# Designing a nanobody against a MoaD/ThiS family protein

The target is a MoaD/ThiS family protein: MAPHHAAMQVRFHGRDHNMEIECDEGTSVREALAAAGVLASTVIVSHDGVVLPHATLLNADVSLLVTTVSSGG

The starting nanobody, numbered sequentially along its chain, is: QVQLVESGGGLVQPGGSLRLSCVASGFTYDSGVLEFMGWFRQAPGKEREGLSRISIGPHRVTSYSDSVKGRFTISRDNAKNTVYLQMNSLKPEDTAVYYCARLYGYYDGSKEKYYWGQGTQVTVSS

Predicted complex (target, then binder):
């Protein structure tokens, strides 16, 4: 069985989120959020303090901060 | 119309393995819609529990619940419209009816839609 060297690990972390996703290179943030069951419209995703548009493509293992933008108050 | 047929369930001893299959029909990939297949299970007296998801689109994206991560592996064969769940290191608490599901995710973050198979029984017992 051939190894899956192209697969990436994407970690979503934050106050309400702690999830790991395995995905191919070129997967968008939106696709990874959907795999995690996170509604994209409810969150902002950032890396090292920089907000990433949900269409951003992921090409390496990464840990991303997920912040809920619509809290129940 | 979407049809999902699970197979591969049965009786197995603790520590054993099973491979479930789910053949789907009545759908086509649409690049404008995020579509997933997933595995869920329901034990008597408990709520249905999500176990794993895999995308159907051009990029493979997978996720696992903490309860099965490291023991179960989801995979797909898009040419056969089939997804699989390889279940290793089975425990008595894995005893349940296992369901395949088709899930839609929308760009605007609206609620997911689910289409369910009929289920296949998995029993882990000595």
């Amino acid at each position: 069985m051939a190894p899956h060297h192209a697969a990436m690990q994407v970690r979503f972390h934050g106050r309400d989120h702690n999830m790991e996703i395995e995905c191919d290179e070129g997967t968008s943030v939106r696709e990874a959020l959907a795999a995690a069951g996170v509604l994209a419209s409810t969150v902002i995703v950032s890396h090292d303090g920089v907000v990433l548009p949900h269409a951003t493509l992921l090409n390496a293992d990464v840990s991303l901060l997920v912040t809920t933008v619509s809290s129940g108050g | 119309q979407v049809q999902l047929v699970e197979s591969g369930g049965g009786l197995v001893q603790p520590g054993g393995s099973l491979r479930l299959s789910c053949v789907a029909s009545g759908f086509t990939y649409d690049s404008g819609v995020l579509e997933f297949m997933g595995w869920f299970r329901q034990a008597p007296g408990k709520e249905r529990e999500g176990l794993s998801r895999i995308s159907i689109g051009p990029h493979r994206v997978t996720s696992y619940s903490d309860s099965v991560k490291g023991r179960f592996t989801i995979s797909r064969d898009n040419a056969k419209n089939t997804v699989y769940l390889q279940m290793n290191s089975l425990k008595p608490e894995d005893t349940a009816v296992y369901y395949c599901a088709r899930l839609y995710g929308y760009y605007d973050g609206s609620k997911e839609k689910y289409y369910w198979g009929q289920g296949t029984q998995v029993t882990v017992s000595s």

All structures and binding outcomes here are computed predictions, not measurements.

## Variant 1

Q: Does R53->S + T62->Y compromise predicted binding relative to the starting nanobody, our first parent sequence?

A: Yes, it compromises it. In the parent, binder R53 hydrogen-bonds to the backbone of target A34, and binder T62 pairs backbones with target E22. The variant cannot be placed reliably, so neither replacement can be singled out. The parent stays unless a variant improves on it.

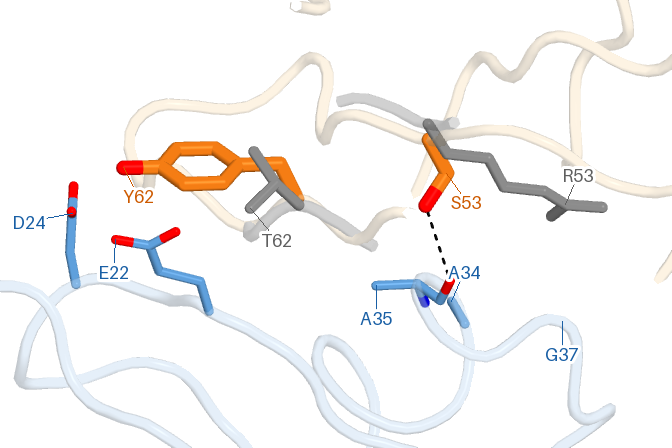
R53->S and T62->Y near target E22, D24, A34, A35 and G37, with old side chains gray, new ones orange and target residues blue. Dashes in these pictures mark polar contacts in a single prediction; the description keeps to bonds found in a majority of the models.

## Variant 2

Q: How does H59->R + V61->I + S110->D look for binding?

A: Promising: predicted binding improves, and all three replacements carry forward. In CDR2, R59 turns histidine's hydrogen bond with target E31 into a salt bridge. The larger I61 keeps valine's contacts with target C23 and A35 and adds T27 and E31. Binder position 110 only grazes target L39 either way, so the CDR2 changes seem the likelier cause.

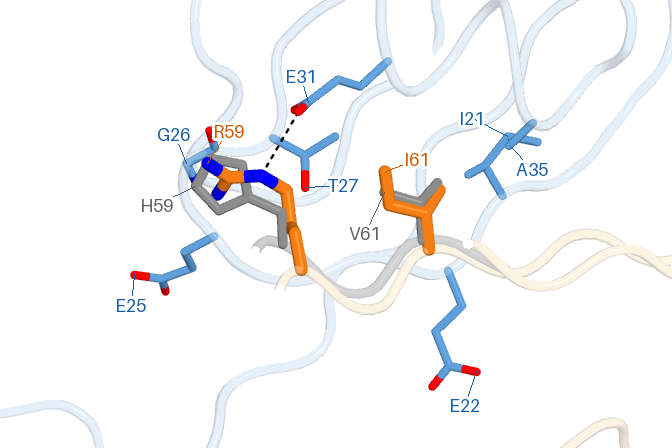
H59->R and V61->I near target G26, T27, E31 and A35.

## Variant 3

Q: Does R53->Q + R59->N give the target a stronger predicted partner than the parent sequence?

A: No, a far weaker one, with no dependable pose. Binder R59 forms a salt bridge with target E31 that a short, neutral asparagine cannot reproduce. Binder R53 only skims target A34 to G37 in this parent, but losing it may also matter.

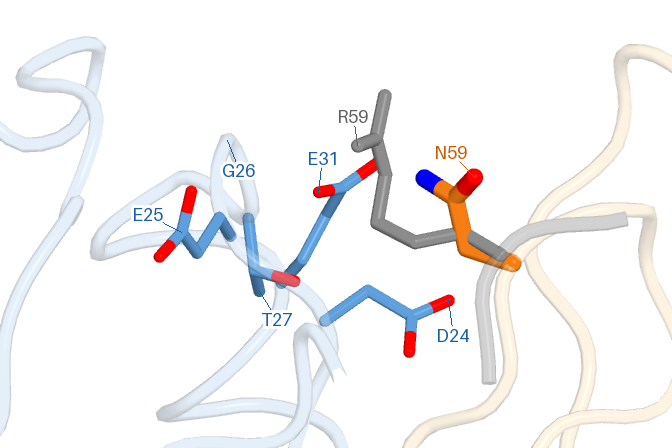
R59->N near target G26, T27 and E31.

## Variant 4

Q: Does F36->T + R53->K compromise predicted binding?

A: Yes, severely, and the binding position becomes uncertain. F36 in CDR1 rests against A34 and A35 on the target's helix, a nonpolar patch that little threonine probably covers poorly. Lysine preserves the charge at binder position 53, though not arginine's broad hydrogen-bonding tip.

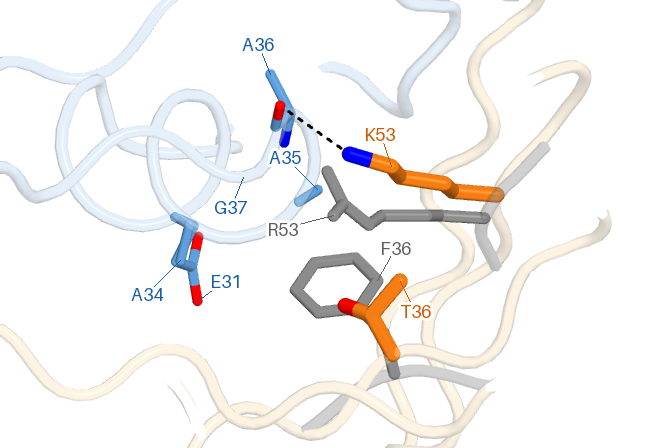
F36->T and R53->K near target E31 and A34 to G37.

## Variant 5

Q: How does F36->Y + R59->S look for binding?

A: Poor; predicted binding deteriorates sharply. Tyrosine adds a hydroxyl to the ring that lies on target A34 and A35, while serine removes the charge facing target E31. Either could hurt, but there is no trustworthy complex to inspect.

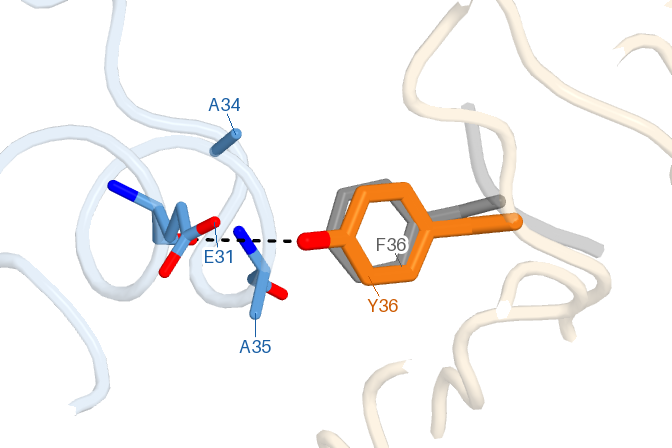
F36->Y near target E31, A34 and A35.

## Variant 6

Q: Is F36->Q + R59->I expected to give the target a stronger partner?

A: No, a much weaker one that cannot be positioned confidently. The parent meets the target's alanines with a nonpolar ring and its E31 with a positive charge. Polar glutamine and nonpolar isoleucine plausibly spoil both matches.

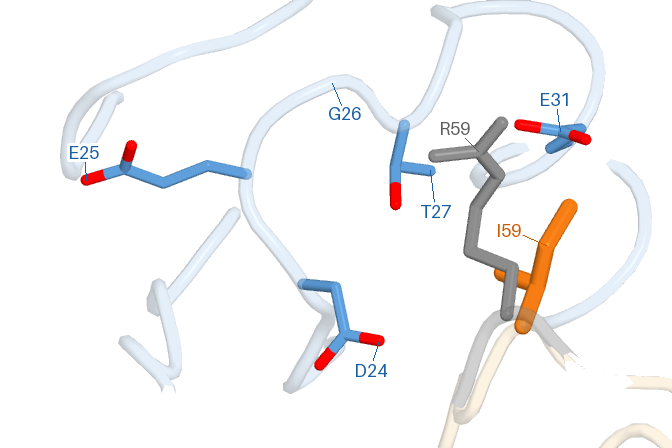
R59->I, overlaid on the parent's pose, near target G26, T27 and E31.

## Variant 7

Q: Does T62->K + K111->E compromise predicted binding relative to the parent sequence?

A: No, it's an improvement, and both replacements are kept. Binder K62 retains the backbone hydrogen bond with target E22 and now also lies against that acidic residue, which probably suits a long, positive side chain. Binder S63 gains contact with target A35, while binder position 111 still only brushes target L39.

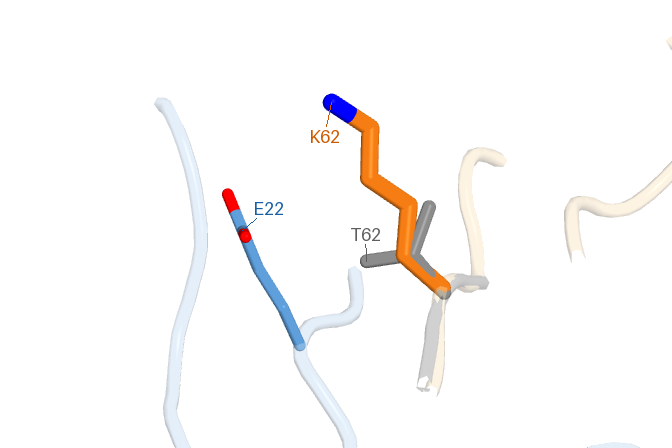
T62->K beside target E22.

## Variant 8

Q: How does R60->N + D108->Y look for binding?

A: Unremarkable, with predicted binding about unchanged, so the parent stays. Binder N60 hydrogen-bonds to target D24 in place of R60's backbone bonds, and binder position 108 loses a marginal touch on target S41. Binder R59 also lets go of target G26 and T27, and binder D66 of target N18. The contacts don't explain why this costs so little.

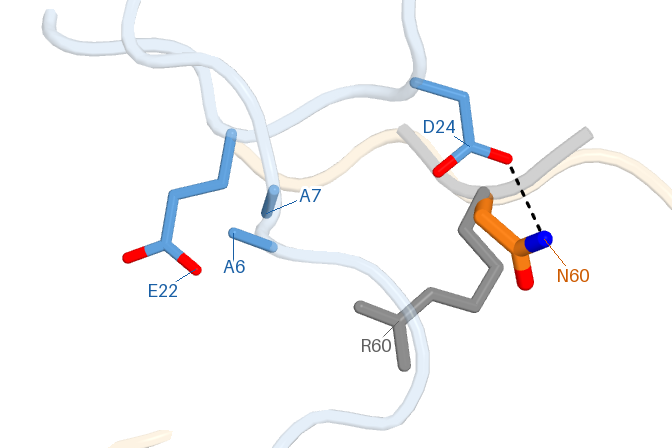
R60->N near target A6, A7, E22 and D24.

## Variant 9

Q: Does L34->I + I61->F give the target a stronger predicted partner?

A: No, a weaker one. Binder position 34 touches target E31 either way. F61 keeps isoleucine's contacts with target C23, T27 and A35 and also reaches E31. However, binder R59 loses target G26 and T27, and binder R60 loses its backbone pairing with target D24, suggesting that the bulky ring displaces its neighbors.

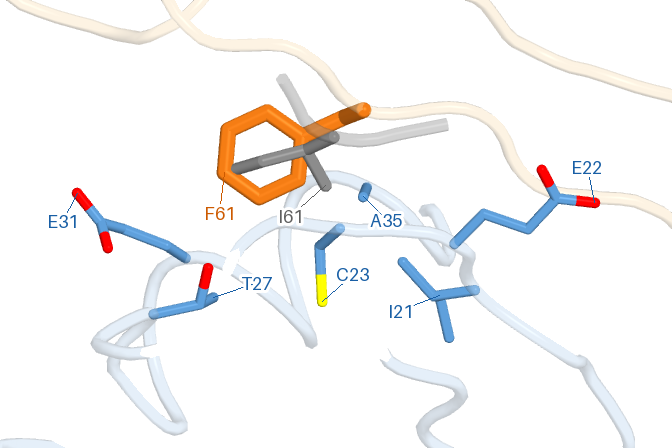
I61->F near target C23, T27, E31 and A35.

## Variant 10

Q: Does R60->I + Y107->Q compromise modelled binding?

A: No, it's an improvement and becomes the parent sequence. Binder I60 makes the same backbone bonds to target D24 as arginine, so those bonds need no positive side chain. Binder R59 settles against target D24 and G26, although binder S63 and D66 lose contacts with target A35 and N18. Binder position 107 has no lasting contact before or after, so a better-seated CDR2 is one possible explanation.

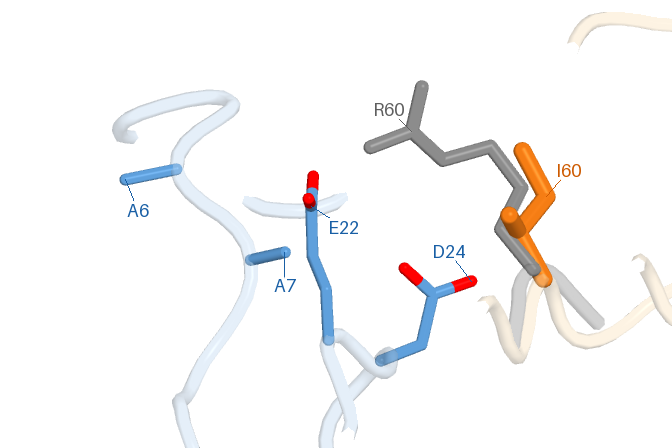
R60->I near target A6, A7, E22 and D24.

## Variant 11

Q: How does F36->W + R59->T look for binding?

A: Poor; predicted binding falls steeply. Binder W36 still covers target A34 and A35, but T59 loses all of arginine's contacts, including the salt bridge to target E31. Backbone pairing between binder I60 and target D24 also goes. New bonds from framework Y64 and D66 to target E20 and R11 apparently cannot compensate.

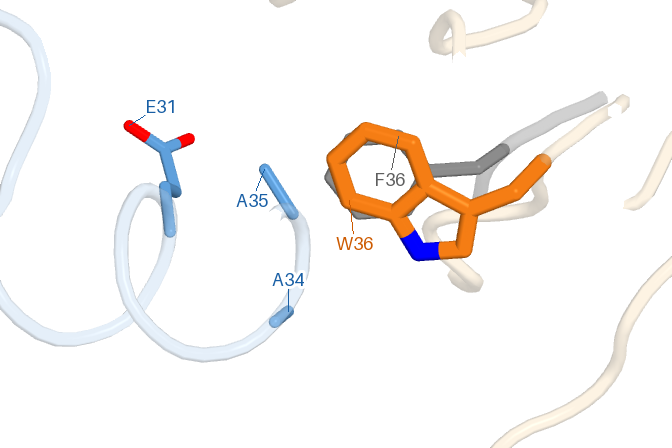
F36->W near target E31, A34 and A35.

## Variant 12

Q: Is K62->T + K113->Y expected to give the target a stronger partner?

A: No, a far weaker one. Binder T62 keeps the backbone bond to target E22 but loses lysine's packing there, and binder R53 and R59 shed some contacts too. Binder position 113 has no steady contact in either form, which points toward position 62 without proving it responsible.

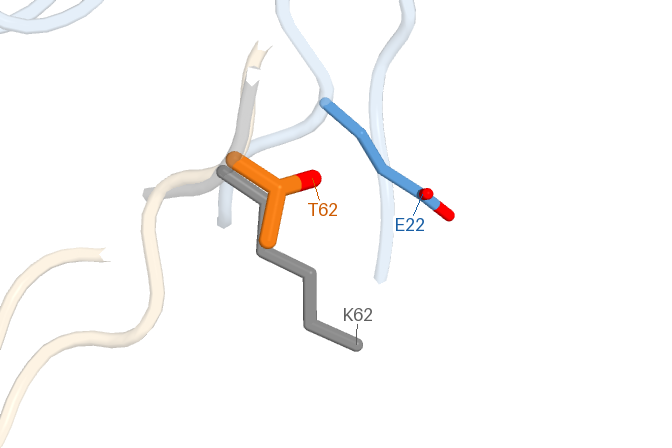
K62->T beside target E22.

## Variant 13

Q: Does R59->N + Y106->V compromise predicted binding?

A: Yes, it does. Binder N59 gives up target D24, G26, T27 and E31, and neighboring I60 loses its bonds to target D24. In CDR3, Y106 leans on target A34, whereas the smaller valine hardly reaches target V38 and L39. Both losses may contribute.

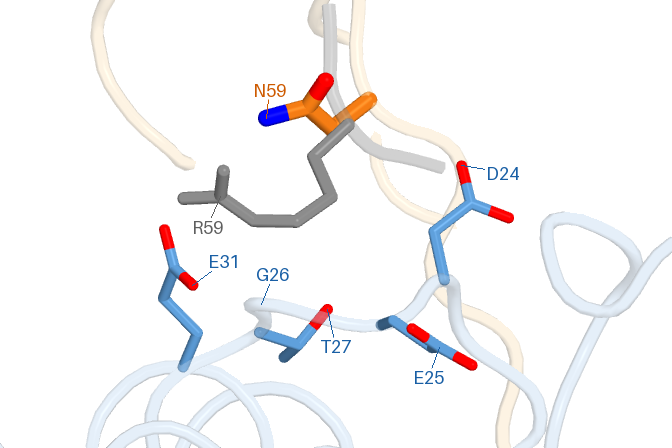
R59->N near target D24, G26, T27 and E31.

## Variant 14

Q: How does R59->L + I60->R look for binding?

A: Poor; computed binding deteriorates greatly. Binder L59 touches target E31 but cannot form a salt bridge, and binder R60 rests on target D24 without the earlier backbone bonds. Moving the positive charge one position along seems no substitute for having it at 59.

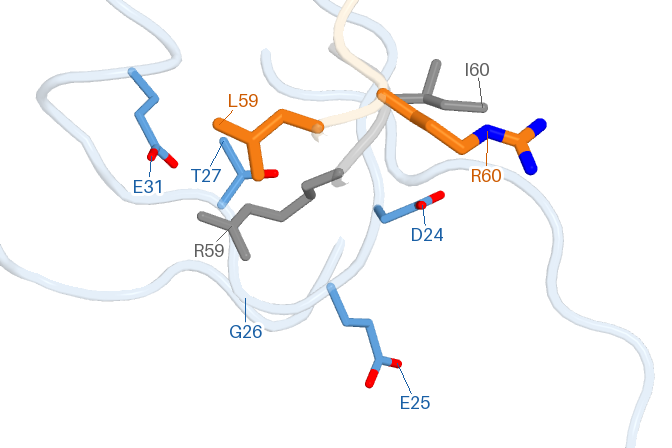
R59->L and I60->R near target D24 to T27 and E31.

## Variant 15

Q: Does I61->Y + K62->Y give the target a stronger predicted partner than the parent sequence?

A: No, a weaker one. Both tyrosines keep the existing contacts, with Y61 adding target A35 and Y62 adding target A6, so the contacts alone don't explain the decline. Extra bulk at binder position 61 or the lost positive charge beside target E22 may be responsible.

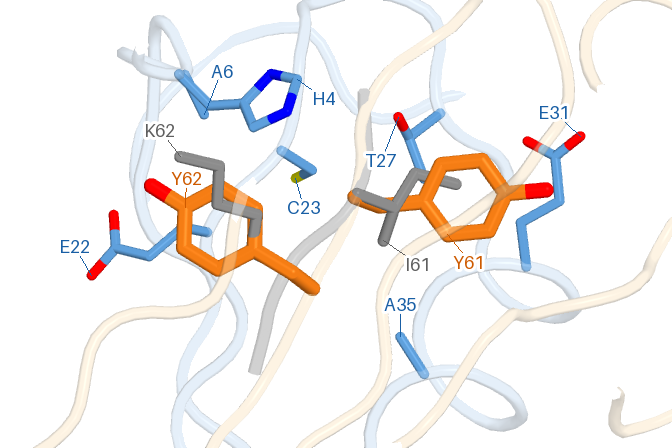
I61->Y and K62->Y near target A6, E22, C23, T27, E31 and A35.

## Variant 16

Q: Does I60->R + K62->T + Y104->E compromise modelled binding?

A: Yes, it weakens it. The backbone bonds to target D24 and E22 survive, and binder position 104 makes no stable contact either way. The visible loss is again lysine's packing against target E22, though three simultaneous replacements leave the cause open.

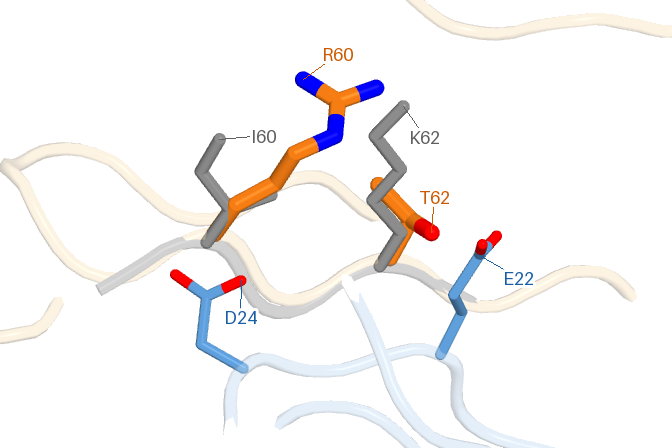
I60->R and K62->T beside target E22 and D24.

## Variant 17

Q: How does I61->V + K62->T look for binding?

A: Poor; predicted binding is far worse with these starting residues restored. Binder V61 touches target C23 and A35 but misses T27 and E31, which isoleucine reaches. Binder T62 holds target E22 through the backbone alone. The shorter side chains probably leave this stretch underfilled.

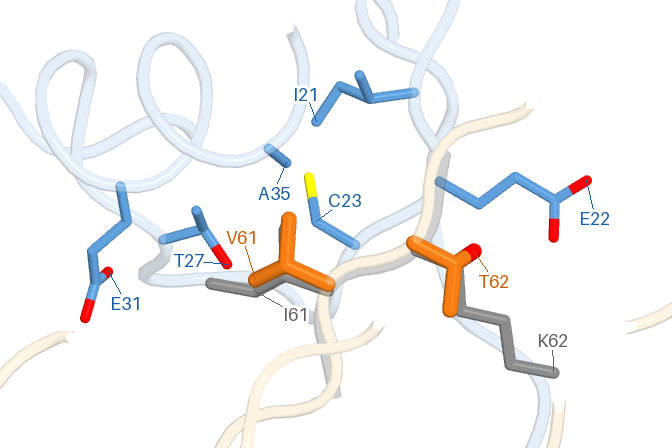
I61->V and K62->T near target E22, C23, T27, E31 and A35.

## Variant 18

Q: Is R59->K + E112->I expected to give the target a stronger partner?

A: Yes, a stronger partner, and both replacements are kept. Binder K59 preserves the salt bridge with target E31 while giving up target D24, G26 and T27. In CDR3, I112 nestles against target G37, V38 and L39, a nonpolar loop that glutamate scarcely touches. Binder R53 shifts onto target A36 and G37, and binder I60 loses its backbone pairing with target D24. The new hydrophobic contact plausibly drives the gain, but neither replacement is tested alone.

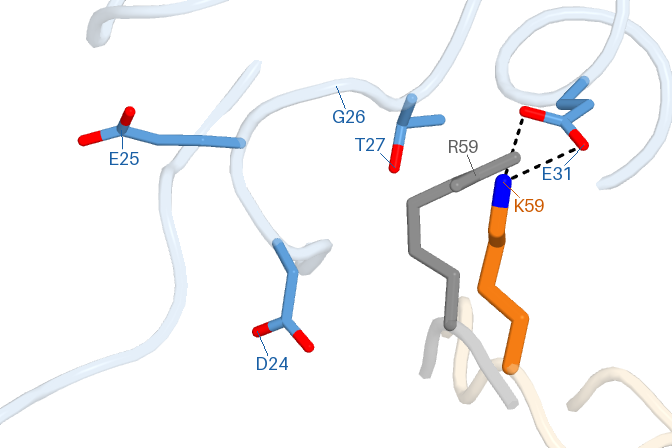
R59->K near target D24, G26, T27 and E31.

## What this target wants from a binder

Variant 18 is the best design overall and is predicted to bind far better than the start. It carries H59->K + R60->I + V61->I + T62->K + Y107->Q + S110->D + K111->E + E112->I.

Its sequence is: QVQLVESGGGLVQPGGSLRLSCVASGFTYDSGVLEFMGWFRQAPGKEREGLSRISIGPKIIKSYSDSVKGRFTISRDNAKNTVYLQMNSLKPEDTAVYYCARLYGYQDGDEIKYYWGQGTQVTVSS

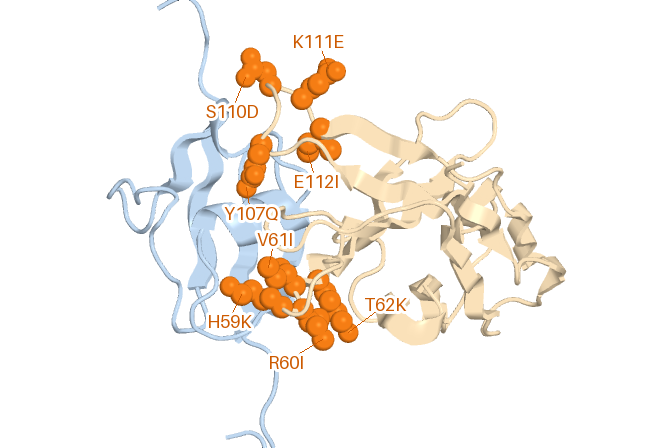
The final complex, with the target pale blue, the binder pale orange and side chains that differ from the start as orange spheres.

The predictions favor a CDR2 that matches the target's acidic surface: lysine or arginine at 59 for target E31, and lysine at 62 beside target E22. Between them, they favor isoleucine at 60, and at 61, where it fits against target C23 and the helix. Backbone bonds from binder K62 and Y64 to target E22 and E20, plus a salt bridge from binder D66 to target R11, extend the interface.

Against the target's nonpolar stretch from A34 to L39, the predictions favor keeping binder F36, R53 and Y106 and placing a hydrophobic side chain at 112.

They disfavor uncharged residues at binder position 59, valine or aromatic rings at 61, threonine or tyrosine at 62, and the replacements tried at 36 and 53. Because every variant changes several residues at once, each of these preferences remains an inference.